Scientist: The target is an HTH hxlR-type domain-containing protein: MLPSHTNFPDEMPDPNINGCRATREILDRIGDKWSLYIIASLAKGTMRFNELRRGIDGISQRMLTLTLRGLERDGLVSRTMYPTIPPRVDYELTELGQTLLVPVMALVSWADNKQLAIAEAHERFDKRSDIN

The starting nanobody, numbered sequentially along its chain, is: QLQLVESGGGLVQAGGSMRLSCAASGFYPIVSMGWHRQAPGKQRELVAKIDYVETEYDDSVKGRFTISRDNTKNTVYLQMNSLKVEDTAVYYCAARVLEGFDIRPYWGQGTQVTVSS

Colleague: All structures and binding outcomes here are predicted rather than measured.

Scientist: Should the nanobody mutant F27V/D51R/G100Q bind worse than the starting design?

Colleague: Yes, it is predicted to bind worse. Originally, binder Phe27 rests against target Lys44, Asp51 against target Ser109, and Gly100 grazes target Gly55. The mutant cannot be placed reliably. Arginine may crowd the target helix, but no mutation can be singled out.

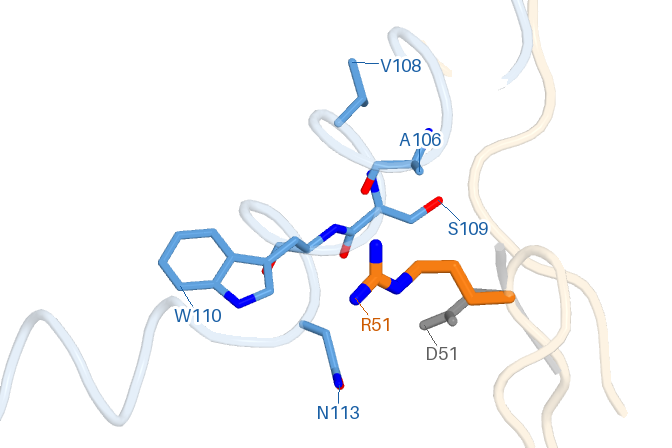
D51R laid onto the earlier pose near target Ser109 and Asn113, with the old side chain gray, the new one orange and target residues blue. Here and below, any dashes link polar atoms that lie close in one sampled model; only those that persist from model to model count as bonds in the text.

Scientist: Does I103H help or hurt?

Colleague: It is predicted to hurt. Ile103, in the binder's CDR3 loop, lies against target Asp112, while the mutant has no dependable pose. A polar ring may fit there less well than a branched hydrocarbon.

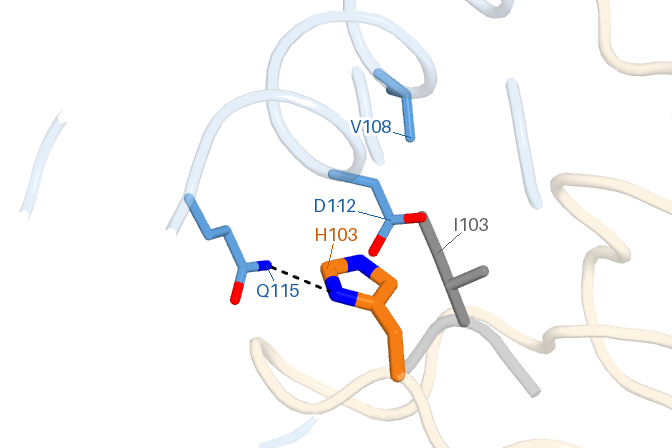
I103H near target Val108, Asp112 and Gln115.

Scientist: Is T55I/P105E expected to keep, gain or lose binding?

Colleague: It is expected to keep it. Neither binder position steadily touches the target before or after, which probably explains the tolerance. The starting design stays.

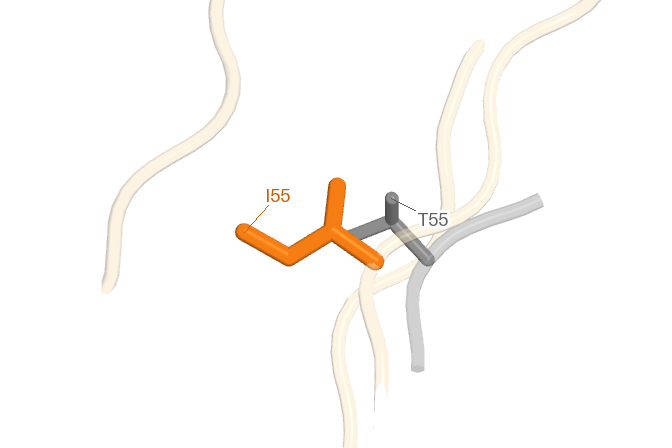
T55I, with no target residue close enough to draw.

Scientist: Would F101P/R104V hurt how the binder sticks?

Colleague: No, no real effect is predicted, and it is not carried forward. Binder Phe101 lies against target Tyr37, Ile56 and Asp57, whereas proline only brushes target Gly55. Binder position 104 makes no steady contact either way. Binder Lys49 also loses its hydrogen bond to target Asn113, and Ile103 leaves target Asp112. The contacts don't explain why these losses cost so little.

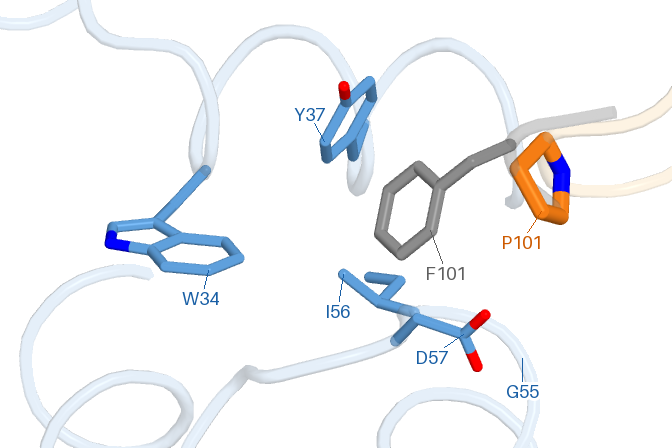
F101P near target Tyr37, Gly55, Ile56 and Asp57.

Scientist: Does L98I lose or gain affinity?

Colleague: It loses predicted affinity. Leu98 in CDR3 makes a hydrophobic contact with target Val108, and with isoleucine the binder's placement becomes uncertain. Isoleucine is similarly greasy but branches nearer the backbone, so shape probably matters here.

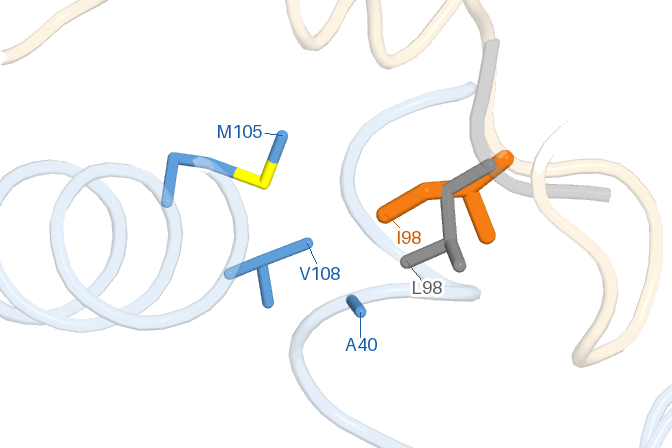
L98I near target Ala40, Met105 and Val108.

Scientist: If F27E/Y52K were built, would it beat the best design so far?

Colleague: Probably not; it is predicted to fall short. Binder Phe27 meets target Lys44, and Tyr52 in CDR2 covers target Met105, Ala106 and Ser109. No trustworthy pose emerges afterward. Lysine may suit that largely nonpolar patch poorly, though its effect isn't isolated.

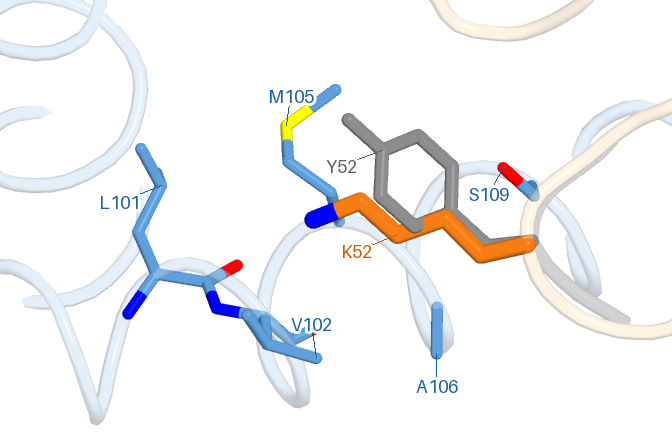
Y52K laid onto the earlier pose near target Met105, Ala106 and Ser109.

Scientist: Should D51L/I103Y bind worse than the best design so far?

Colleague: Yes, the prediction is worse. Binder Asp51 and Ile103 sit against target Ser109 and Asp112 respectively, and their replacements cannot be located with confidence. Lost polarity at 51 or added bulk at 103 could be responsible.

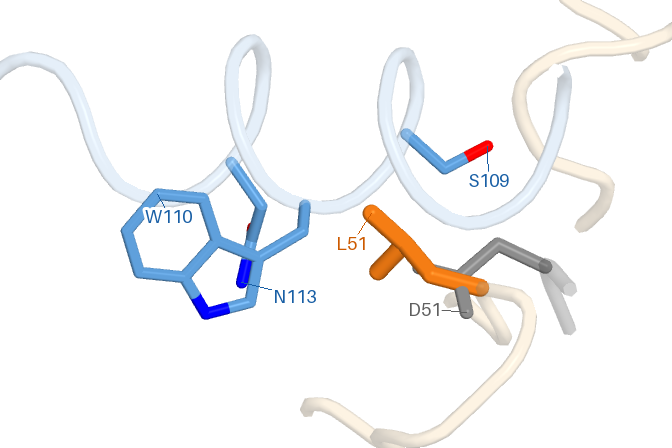
D51L near target Ser109, Trp110 and Asn113.

Scientist: Does Y52W help or hurt?

Colleague: It is predicted to help, and becomes the best design so far. Tryptophan keeps tyrosine's contacts with target Met105, Ala106 and Ser109 and also reaches target Val102, while binder Val53 settles against target Ala106. The larger ring plausibly covers more of this helix's hydrophobic face.

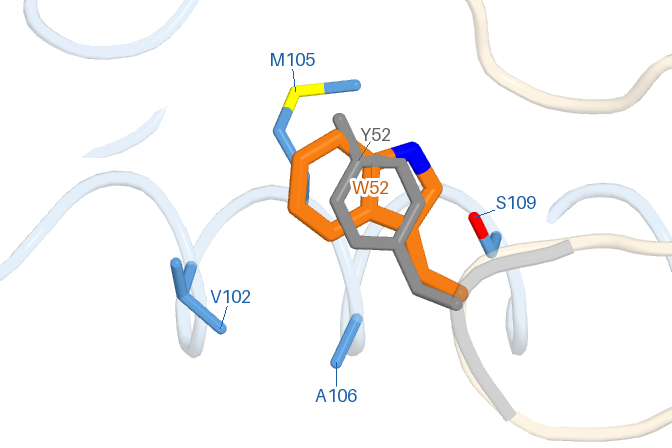
Y52W near target Val102, Met105, Ala106 and Ser109.

Scientist: Should K49H/R96K/G100S keep, gain or lose binding?

Colleague: It is expected to lose binding. Binder Lys49 hydrogen-bonds to target Asn113, but the shorter histidine makes no stable contact. Lys96 preserves arginine's salt bridge to target Asp112, and Ser100 grazes target Gly55 as glycine does. Binder Val31 also slips off target Asp112. The missing hydrogen bond is a plausible cause, though not an isolated one.

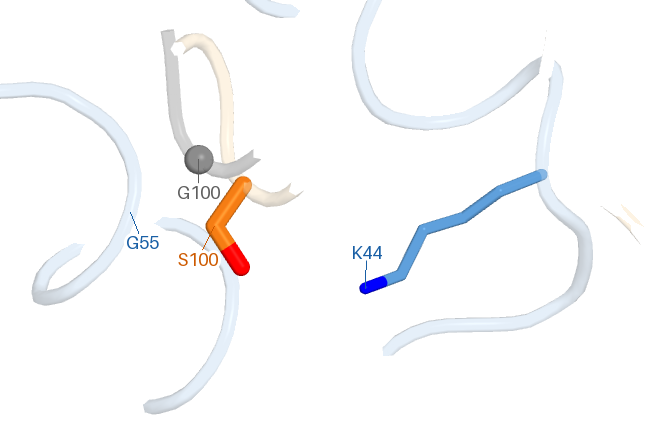
G100S near target Lys44 and Gly55.

Scientist: Would V53D/F101K hurt the binder's hold?

Colleague: Yes, it's predicted to hurt. Binder Val53 touches target Ala106, and Phe101 touches target Tyr37 and Ile56; the mutant has no convincing placement. Both mutations bring charge to hydrophobic contacts, where shedding water is probably costly.

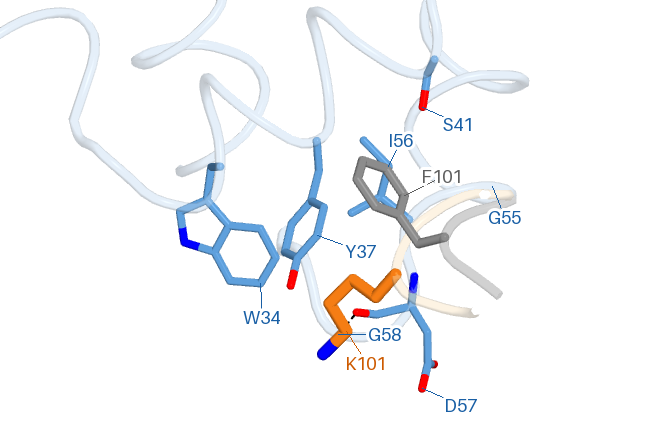
F101K near target Tyr37, Ile56 and Asp57.

Scientist: Does F27Q/F101N lose or gain affinity against the best design so far?

Colleague: It gains a great deal of predicted affinity, and both mutations are carried forward. Gln27 in CDR1 stays against target Lys44, as phenylalanine does, and their backbones now form a hydrogen bond. Binder Asn101 keeps the contacts with target Tyr37 and Ile56, adds target Asp57 and hydrogen-bonds to its backbone. A small amide may suit that loop because it can pair with the backbone as a phenyl ring cannot. Binder Ile103 loses touch with target Asp112. Either mutation could supply the gain.

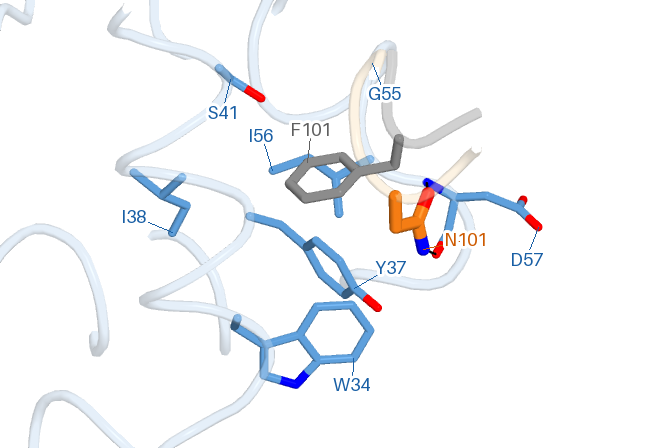
F101N near target Tyr37, Ile56 and Asp57.

Scientist: If built, would W52Y beat the best design so far?

Colleague: Probably not; they are predicted to be even, so Trp52 stays. Tyrosine gives up target Val102 but retains Met105, Ala106 and Ser109, including a hydrogen bond from its backbone to that serine. Binder Asp51 gains a hydrogen bond to target Asn113, which may compensate. Tryptophan's advantage seems to depend on the surrounding design.

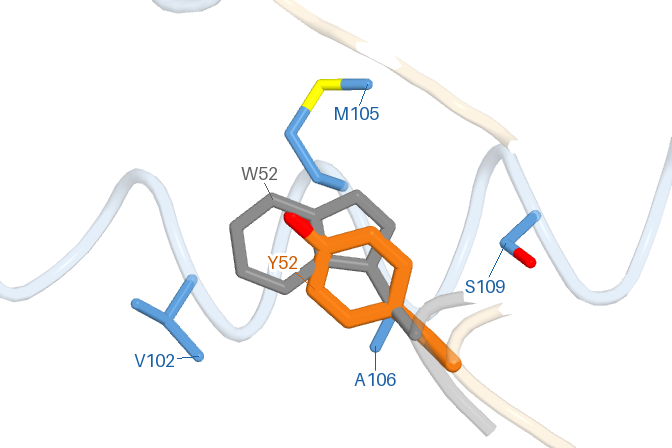
W52Y near target Val102, Met105, Ala106 and Ser109.

Scientist: Should E99R bind worse than the best design so far?

Colleague: No, it is modelled as about the same, and isn't kept. Either side chain only skims target Gly55, so reversing the charge probably matters little. The backbone bond between binder Gln27 and target Lys44 disappears without evident cost.

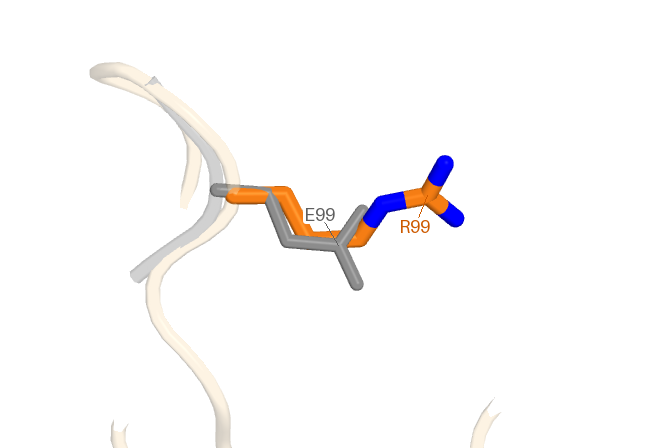
E99R, with no target residue close enough to draw.

Scientist: Does Y28F/D51G/G100S help or hurt?

Colleague: It is predicted to hurt badly. Binder Tyr28 rests on target Lys44 and Asp51 on target Ser109, but their replacements hardly reach them. Binder Gly100 lightly touches target Tyr37, Ser41, Gly55 and Ile56, while serine brushes only Gly55. Binder Gln27 loses its backbone bond, although Ile103 regains target Asp112. The interface seems to loosen in several places, with no clear culprit.

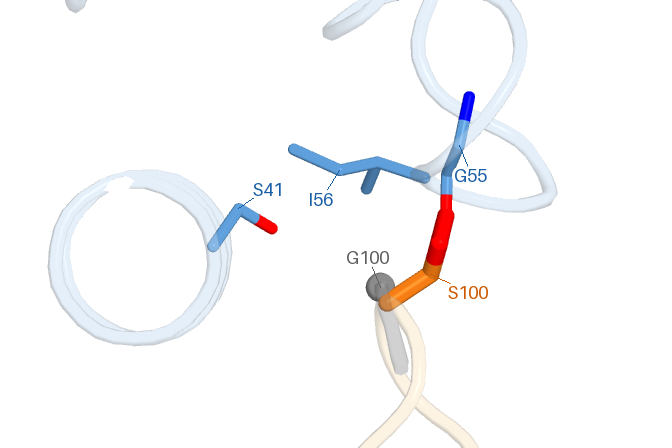
G100S near target Ser41, Gly55 and Ile56.

Scientist: Is D51S/D102R/R104V expected to keep, gain or lose binding?

Colleague: It is expected to gain, and becomes the best design so far. Where binder Asp51 rests against target Ser109, serine hydrogen-bonds to target Asn113. Binder Arg102 grazes target Asp57, where aspartate has no steady contact, and position 104 remains uninvolved. Binder Val53 adds target Ser109, while Gln27 loses its backbone bond. The new hydrogen bond or a friendlier charge near target Asp57 may help, but their effects aren't separated.

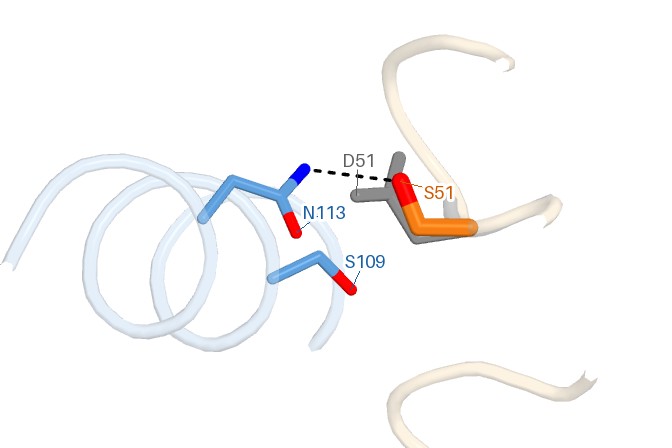
D51S near target Ser109 and Asn113.

Scientist: Would E99R hurt how this updated binder sticks?

Colleague: No, no real effect is expected, so Glu99 stays. Both residues again just brush target Gly55. Binder Pro29 picks up target Ala40 without apparent benefit.

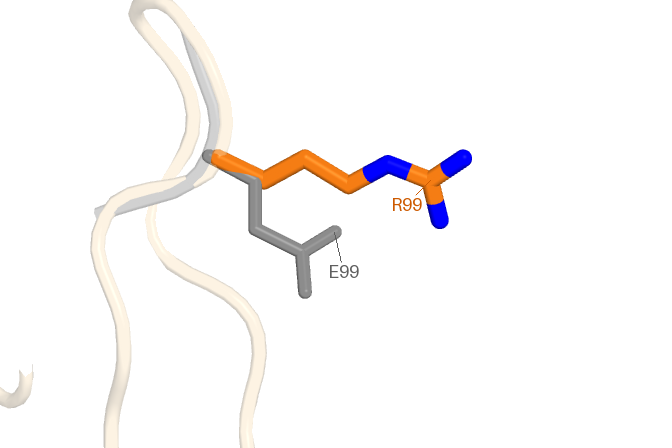
E99R, with no target residue near enough to show.

Scientist: Does V31T/W52V/R96Y lose or gain affinity?

Colleague: It loses a great deal of predicted affinity. Binder Trp52 spans target Val102, Met105, Ala106 and Ser109, but valine reaches only Ala106. Tyr96 forfeits arginine's salt bridge to target Asp112. Thr31 keeps valine's contacts with target Ser109 and Asp112 and hydrogen-bonds to the latter, but drops target Val108.

Elsewhere, binder Glu54 loses its hydrogen bond to target Asn113, and Val53 trades target Ala106 and Ser109 for Trp110. Binder Gln27 gains a hydrogen bond to target Gln98, and Pro29 meets target Ala40. The lost aromatic cover and charge pairing probably outweigh these additions.

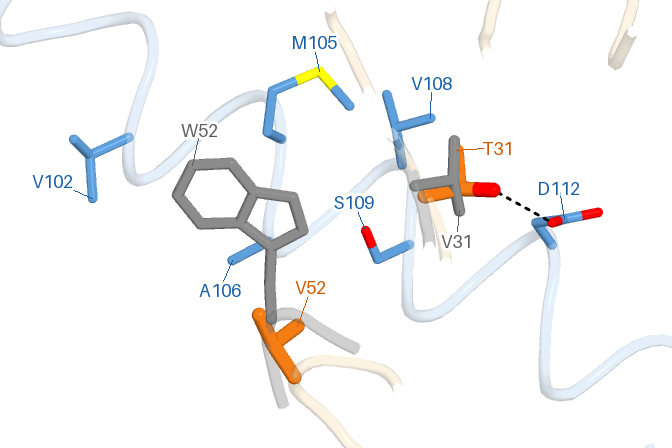
V31T/W52V near target Val102, Met105, Ala106, Val108, Ser109 and Asp112.

Scientist: If Q27T/K49L/R96K were built, would it beat the best design so far?

Colleague: Probably not; it is predicted to fall short. Binder Thr27 contacts target Lys44 more fully than glutamine now does, and Lys96 keeps the salt bridge to target Asp112. Leu49, however, only grazes target Asn113 and cannot replace lysine's hydrogen bond. That echoes K49H, but both mutants also carry R96K, so either position could matter.

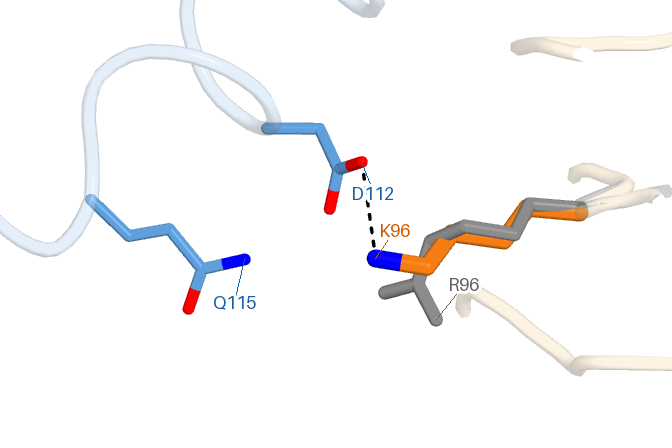
R96K near target Asp112 and Gln115.

Scientist: Which design is best overall?

Colleague: The one carrying F27Q/D51S/Y52W/F101N/D102R/R104V. It is predicted to bind far better than the start, with moderate confidence in its modelled interface. Its sequence is: QLQLVESGGGLVQAGGSMRLSCAASGQYPIVSMGWHRQAPGKQRELVAKISWVETEYDDSVKGRFTISRDNTKNTVYLQMNSLKVEDTAVYYCAARVLEGNRIVPYWGQGTQVTVSS

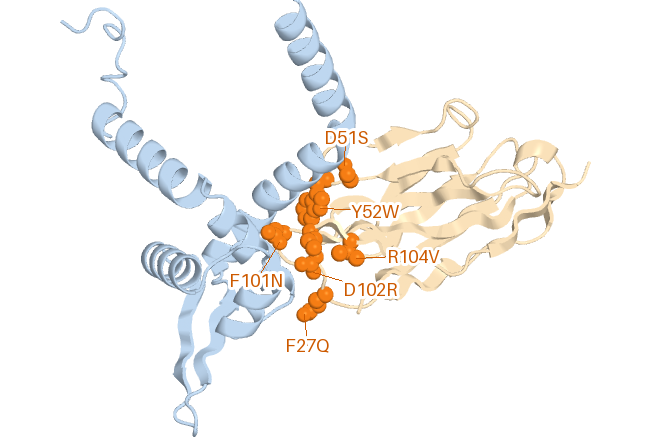
The whole final complex, with the target pale blue, the binder pale orange and side chains that differ from the start as orange spheres.

Scientist: What does this target want from a binder?

Colleague: The predictions favor nonpolar cover along the target helix from Val102 to Ser109: an aromatic at binder position 52, either tryptophan or tyrosine, supported by binder Pro29, Val31, Val53 and Leu98. Farther along that helix they favor polar partners. Binder Lys49, Ser51 and Glu54 hydrogen-bond to target Asn113, while Glu54 pairs with target Lys114 and Arg96 with target Asp112.

Away from that helix, binder Tyr28 meets target Lys44, and Asn101 fits against target Tyr37 and Ile56 while bonding to the backbone of target Asp57. Asparagine's predicted benefit comes together with Gln27, and a mutant with proline at 101 is tolerated.

Binder positions 55, 99, 104 and 105 appear permissive. The predictions disfavor isoleucine at 98 and, in the starting design, histidine at 103. Less certainly, since these mutations come in groups, they argue against shrinking residue 52, putting charge at 52, 53 or 101, using arginine, leucine or glycine at 51, replacing Gly100, or changing Lys49 and Arg96 together.